The surface that this binder covered, on a DUF3788 family protein from a Saprospiraceae bacterium, was made mostly of strands and loops, with aromatic and aliphatic side chains set among lysines and arginines. The binder was a helical miniprotein of 64 residues.

Target sequence: MSEEPVISVFQDKDQMPDAQGLKIQLEDTYAYWNNIHDFVLDHYPKAVELWSFFSKKYGWGYRLKDKRRAIIYLTPYSGYFVVTMLFGPRALASVYASDIDPWIKKTLEEGKQYPEGKVLRIPVKDATWLDSIKKLIAIKLAF

Starting binder: DESFFSDENEGFEIEVLFEAIFEEYKKTGDKEEAAEELEDILENNPSSYAKYLFEKYLAELESQ

Co-folded model of the target and the binder:
Amino acid sequence: MSEEPVISVFQDKDQMPDAQGLKIQLEDTYAYWNNIHDFVLDHYPKAVELWSFFSKKYGWGYRLKDKRRAIIYLTPYSGYFVVTMLFGPRALASVYASDIDPWIKKTLEEGKQYPEGKVLRIPVKDATWLDSIKKLIAIKLAF
Amino acid sequence: DESFFSDENEGFEIEVLFEAIFEEYKKTGDKEEAAEELEDILENNPSSYAKYLFEKYLAELESQ
């Protein structure tokens, strides 16, 4: 489940999502999306925001990136969204050495190893993982 | 800006998508659908690295 790519609620290549459409789809979780978004920009003001259409199958995804890498991916569903983060070897080592929730460490440890690192996906349906996501962002920004 | 914008995450994300398509093919056996999905990803995310990955996954698919 956590290893599968996320299918966006926004599937029309010709209709890039906007804030109004996003708010409608995310409902109450739109506040969590903005909270994460604002955290990244507050801690890394030069991050670039963009929507990307990956394919007809996967639809539109949202990224916050710098010139070197994506910091975080956000994929909207109906009523919630999924955070995806990709971790290279140095950032992974820092995550394992940190005091982050053991479920996150176990999920990364058991996940598929790609040549470039590992993938973590966290569904955001409520506030449960917000602090963990912010810790992960802070770790990733250090690298 | 001299900085490299194509990084591990962009190529890494595309590889994750191609791998997922191939894993689904392993379950369904539908080569034609898998090939179409690989092509659609490349079409929407064109780069030299994405083309390299596409050709790698397409060759693996065709060898099945």
């Amino acid at each position: 489940m956590s290893e599968e790519p996320v299918i966006s609620v926004f599937q029309d290549k010709d209709q890039m999502p906007d804030a109004q459409g996003l708010k409608i789809q995310l409902e109450d979780t739109y506040a969590y999306w903005n909270n994460i978004h604002d955290f990244v920009l507050d801690h890394y003001p030069k991050a670039v925001e963009l929507w990307s259409f990956f394919s007809k199958k996967y639809g539109w995804g949202y990224r916050l990136k710098d010139k070197r890498r994506a910091i975080i991916y956000l994929t909207p569903y109906s009523g919630y969204f999924v955070v995806t983060m990709l971790f290279g070897p140095r950032a992974l080592a820092s995550v394992y050495a940190s005091d982050i929730d053991p479920w996150i460490k176990k999920t990364l440890e058991e996940g598929k190893q790609y040549p470039e690192g590992k993938v973590l996906r966290i569904p955001v349906k409520d506030a449960t993982w917000l602090d963990s996501i912010k810790k992960l962002i802070a770790i990733k920004l250090a690298f | 800006d001299e900085s490299f914008f194509s990084d591990e995450n962009e190529g890494f994300e595309i590889e994750v998508l191609f791998e997922a398509i191939f894993e689904e093919y392993k379950k369904t056996g539908d080569k034609e659908e898998a090939a179409e999905e690989l092509e659609d990803i490349l079409e929407n995310n064109p780069s030299s690295y994405a083309k390299y990955l596409f050709e790698k996954y397409l060759a693996e698919l065709e060898s099945q």

All structures and binding changes here came from computer modelling of the interface, and none was measured.

At the start, the binder's first helix laid Phe12, Glu13, Val16 and Leu17 across the target's Phe54, Tyr58, Tyr73, Leu86, Tyr114 and Val119. The loop before it reached the target's Lys65, Arg68 and Arg69, while the second helix ran along target residues Phe53 to Lys57. Each step was compared with the baseline, meaning the best design up to that point.

The first step, Glu13Met in the first helix, was predicted to boost binding. The glutamate had rested against the target's Phe54 and Tyr73 with no salt bridge. Methionine kept both contacts and reached the target's Thr84, and a flexible, uncharged side chain probably suited these aromatic neighbors better. The binder also repositioned, bringing its Ile14 and Ile21 against the target while Phe12 and Val16 lost some contacts. This design became the baseline.

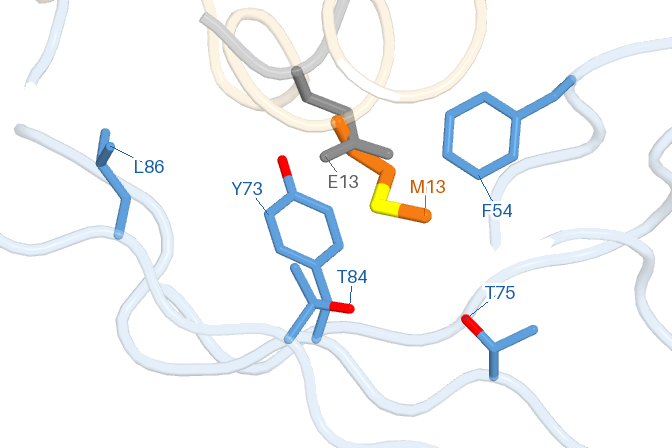
Glu13Met near the target's Phe54, Tyr73, Thr84 and Leu86, with the old side chain gray, the new one orange and target residues blue, as in all the close-ups. Only one of the repeated predictions is pictured each time, with dashes for its possible hydrogen bonds; only those that persist from model to model count as bonds in the text.

Phe5Tyr, in the binder's opening loop, left predicted affinity about the same. Either ring lay against the target's Glu116, and the added hydroxyl found no new partner. The baseline kept its phenylalanine.

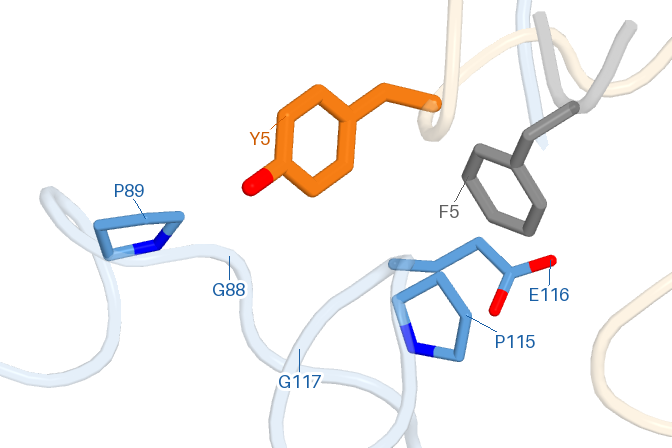
Phe5Tyr near the target's Pro89, Pro115 and Glu116, with the old binder overlaid on the new pose.

With Asn44Lys, in the second helix, the modelled interface deteriorated sharply. The asparagine had hydrogen-bonded to the target's Lys13 and leaned on its Phe53, whereas lysine made no lasting contact. A positive charge may have been unwelcome beside a target lysine. The binder moved, and despite new polar contacts along its first helix, Met13 lost the target's Thr84.

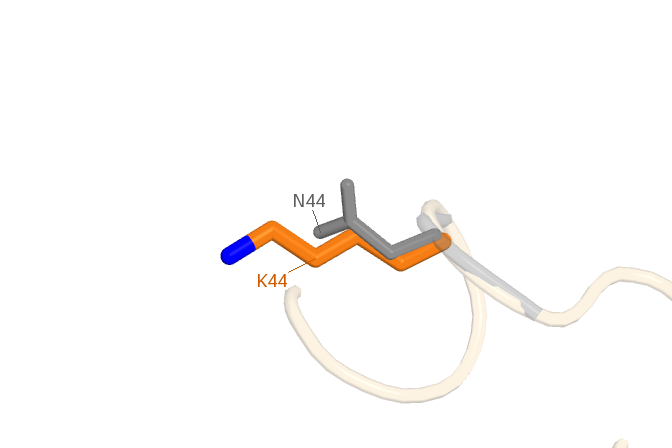
Asn44Lys, with the old binder overlaid on the new pose and no target residue near enough to draw.

Glu24Trp, in the first helix, was expected to make a much weaker binder. The glutamate had formed a salt bridge with the target's Lys57, which the tryptophan only grazed. The binder's Glu37 lost its own bridge to that lysine too, suggesting that a large ring was a poor replacement for charge pairing here.

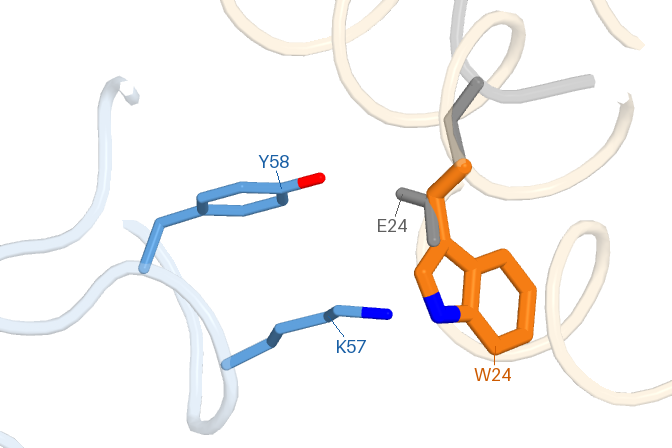
Glu24Trp beside the target's Lys57 and Tyr58.

The next step, Asn9Gly/Leu17Gln, ranked worse. In the opening loop, the binder's Asn9 had only brushed the target's Tyr73, and glycine held no regular contact. In the first helix, Leu17 had nestled against the target's Val6, Phe54 and Tyr58, and glutamine kept only the rings. A polar amide in a greasy spot was a plausible cause, though this step could not separate the two substitutions.

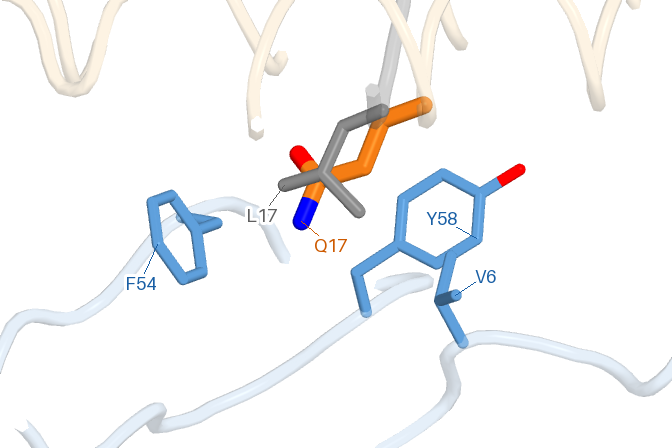
Leu17Gln among the target's Val6, Phe54 and Tyr58.

Predicted affinity increased with Glu19Ala, in the first helix. The glutamate had touched the target's Tyr114 and formed a salt bridge with its Lys112, while alanine hardly reached either. Elsewhere, the binder's Phe12 regained the target's Gly117 and Lys118, and Met13 reached its Leu86, although Leu17 lost its Val6. Perhaps the small, helix-friendly residue let the helix settle in a way that outweighed the salt bridge. Ala19 joined Met13 in the baseline.

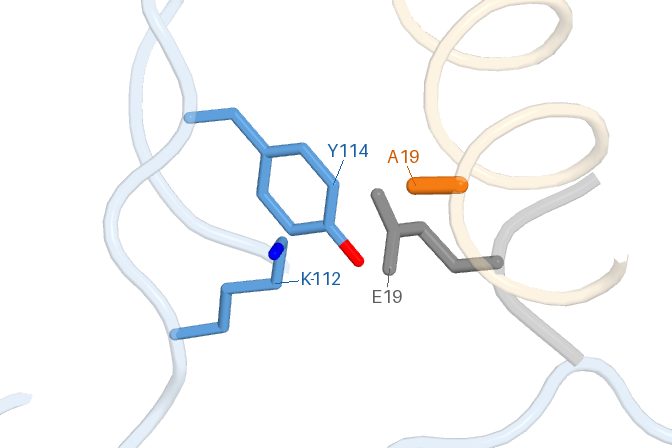
Glu19Ala next to the target's Lys112 and Tyr114.

Leu17Gln on its own was predicted to diminish binding greatly. The leucine now sat against the target's Pro5, Phe54 and Tyr58, and glutamine gave up the proline. The binder's Glu10 and Glu15 also lost some packing. With the substitution isolated, there was firmer reason to think this site preferred a hydrophobic side chain.

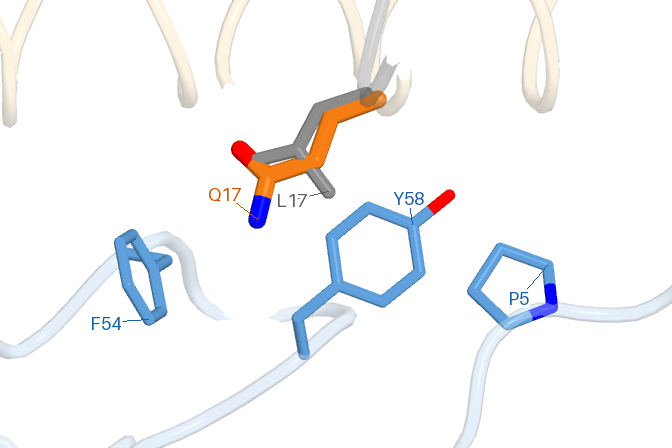
Leu17Gln with the target's Pro5, Phe54 and Tyr58.

The modelled interface improved with Asp7Tyr/Glu8Asp, both in the opening loop. The old residues had only skimmed the target's Arg69 and Arg68, respectively, and the new Tyr7 made just glancing contact with its Pro89, Pro115 and Glu116. The binder's Asp8, however, lay against the target's Arg69 and formed salt bridges with it and with Lys140. The binder's Glu10 also gained a backbone-to-backbone hydrogen bond with the target's Arg68. A better seating of the loop on this basic patch seemed likely, but neither substitution was tried alone. Both were carried into the baseline.

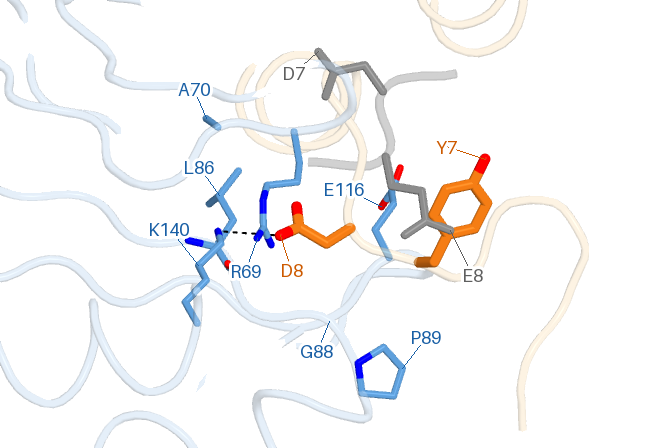
Asp7Tyr/Glu8Asp near the target's Arg69, Pro89, Glu116 and Lys140.

Glu10Asn, in the same loop, ranked far worse. Besides its backbone bond, the glutamate had lain against the target's Lys65 and Arg69 and formed a salt bridge with the lysine. Asparagine instead met the target's Phe54 and hydrogen-bonded to its Ser52 and Arg63. The binder shifted and its Asp8 lost the bridges to the target's Arg69 and Lys140, so the charge at position 10 may have helped hold the whole loop in place.

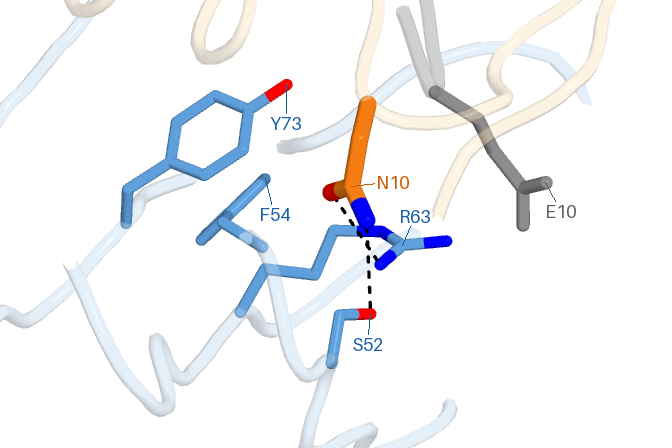
Glu10Asn near the target's Ser52, Phe54, Arg63 and Tyr73, with the old binder overlaid on the new pose.

Predicted affinity decreased steeply with Val16Leu, in the first helix. Both side chains touched the target's Tyr114 and Val119, so the local contacts did not explain the result. Farther off, the binder's Asp8 lost its bridge to the target's Arg69, and Glu10 lost its backbone bond to the target's Arg68. The larger side chain may have nudged the helix enough to disturb the loop.

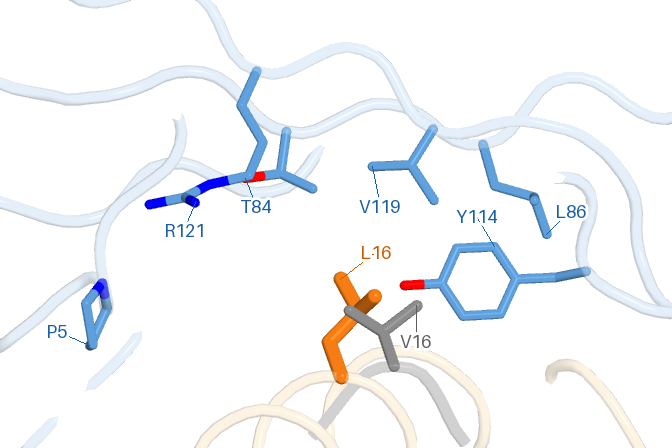
Val16Leu among the target's Leu86, Tyr114, Val119 and Arg121.

Glu10Leu was expected to yield a weaker binder. Leucine traded the glutamate's salt bridge and backbone bond for contact with the target's Phe54 and Arg63. The binder moved, and its loop made new hydrogen bonds, but Asp8 again lost its salt bridges. A hydrophobic residue apparently could not stand in for the acid either.

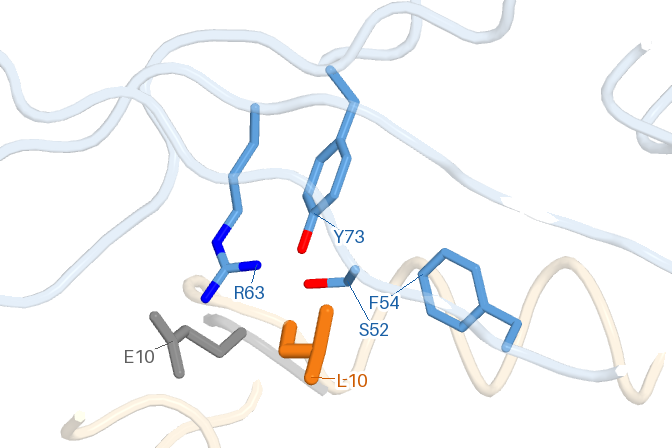
Glu10Leu near the target's Ser52, Phe54, Arg63 and Tyr73, with the old binder overlaid on the new pose.

Glu10Asn/Ile41Leu was predicted to diminish binding. The binder's Asn10 hydrogen-bonded to the target's Arg63 and Tyr73 rather than pairing with Lys65, and the Asp8 bridges vanished once more. In the second helix, Leu41 touched the target's Phe54 where isoleucine had touched Tyr58. The setback was smaller than with Glu10Asn alone, but the pair still fell short of the baseline.

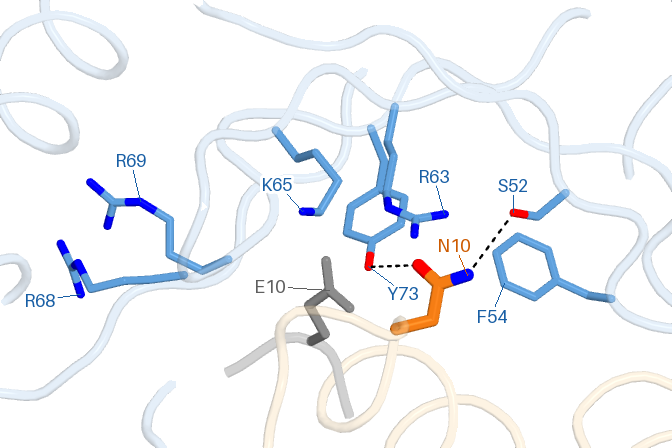
Glu10Asn with the target's Phe54, Arg63, Lys65, Arg69 and Tyr73.

Leu17Gln/Ile41Leu ranked worse than the baseline. The binder's Gln17 again missed the target's Pro5, although its backbone hydrogen-bonded to the target's Tyr58. Leu41 touched both that tyrosine and the target's Phe54. The drop was milder than for Leu17Gln alone, so leucine at position 41 may have compensated in part, though it was never tried by itself.

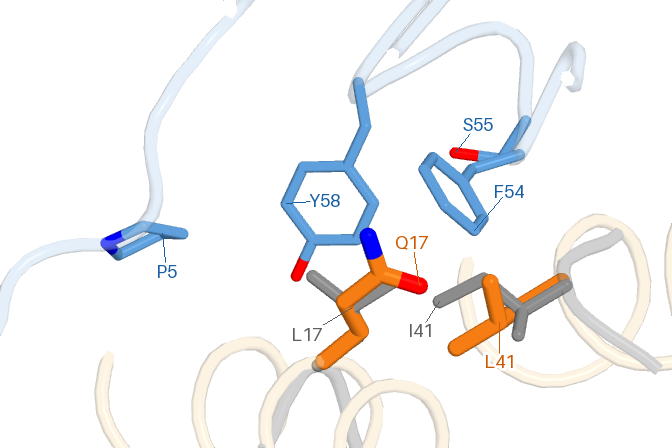
Leu17Gln/Ile41Leu beside the target's Pro5, Phe54, Ser55 and Tyr58.

With Asp8Phe, the modelled interface deteriorated markedly. The ring lay against the target's Glu116, abandoning the aspartate's salt bridges to Arg69 and Lys140. The loop found other backbone hydrogen bonds, but the binder's Phe12 lost the target's Tyr114 and Glu116. This supported the idea that the aspartate helped secure the loop to the basic patch.

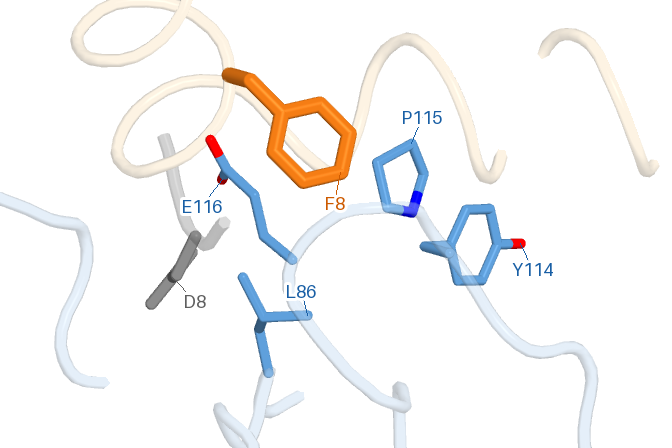
Asp8Phe near the target's Leu86, Tyr114, Pro115 and Glu116, with the old binder overlaid on the new pose.

Ala20Ser, in the first helix, ranked about level with the baseline. Alanine had touched the target's Pro5, while serine only grazed its Tyr58. That small contact seemed to matter little, and the alanine stayed.

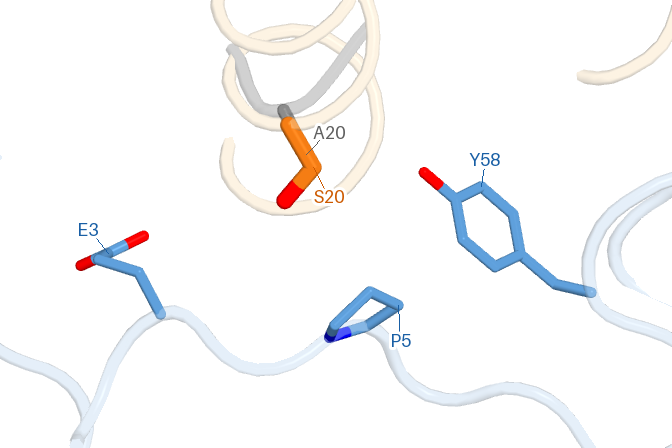
Ala20Ser near the target's Glu3, Pro5 and Tyr58.

Asn45Asp, in the loop after the second helix, made no appreciable difference to predicted binding. The asparagine had rested on the target's Phe54 and hydrogen-bonded to its backbone, and aspartate kept no consistent contact. The binder's Asn44 picked up contact with that phenylalanine, possibly offsetting the loss. The baseline was unchanged.

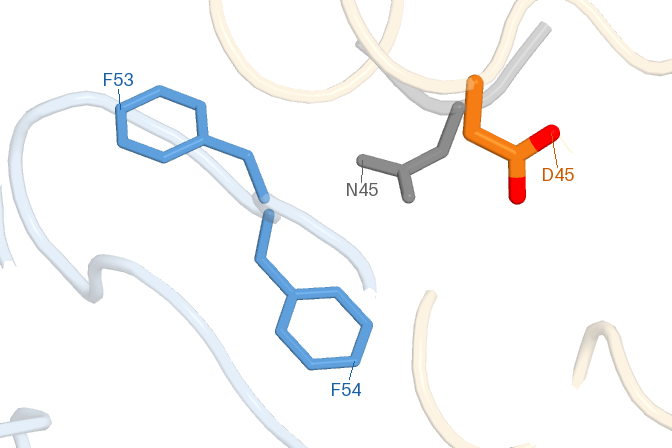
Asn45Asp beside the target's Phe53 and Phe54.

The best design overall was therefore the one reached at the eighth step, carrying Asp7Tyr/Glu8Asp/Glu13Met/Glu19Ala. It ranked far better than the start, and its interface was predicted with confidence.

Final binder: DESFFSYDNEGFMIEVLFAAIFEEYKKTGDKEEAAEELEDILENNPSSYAKYLFEKYLAELESQ

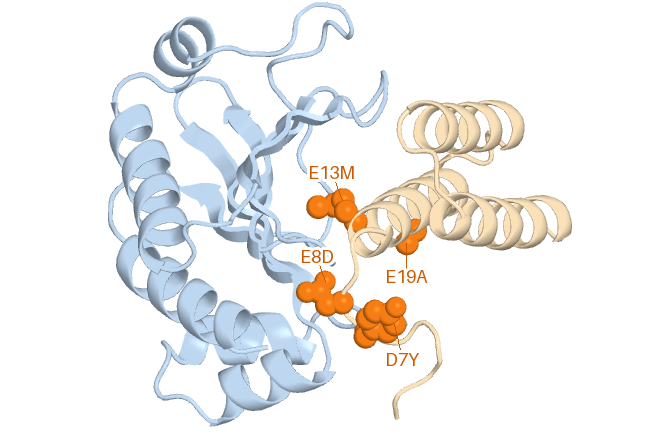
The final complex, with the target pale blue, the binder pale orange and the side chains that differ from the start as orange spheres.

Against this target, the predictions favored a hydrophobic face on the binder's first helix: methionine at 13 against the target's Phe54, Tyr73, Thr84 and Leu86, compact valine at 16 against its Tyr114 and Val119, and leucine at 17 against its Pro5, Phe54 and Tyr58. The binder's Phe12 was also extensively engaged, though never varied. Around that face they favored acids, with aspartate at 8 for the target's Arg69 and Lys140, glutamate at 10 for its Lys65, and glutamate at 24 for its Lys57. They also preferred neutral asparagine at binder position 44, facing the target's Lys13, and alanine over glutamate at 19. Binder positions 5, 20 and 45 tolerated the conservative changes tried. The changes to avoid, by these predictions, were uncharged residues at 8, 10 or 24, extra bulk at 16, a polar side chain at 17 and a positive charge at 44.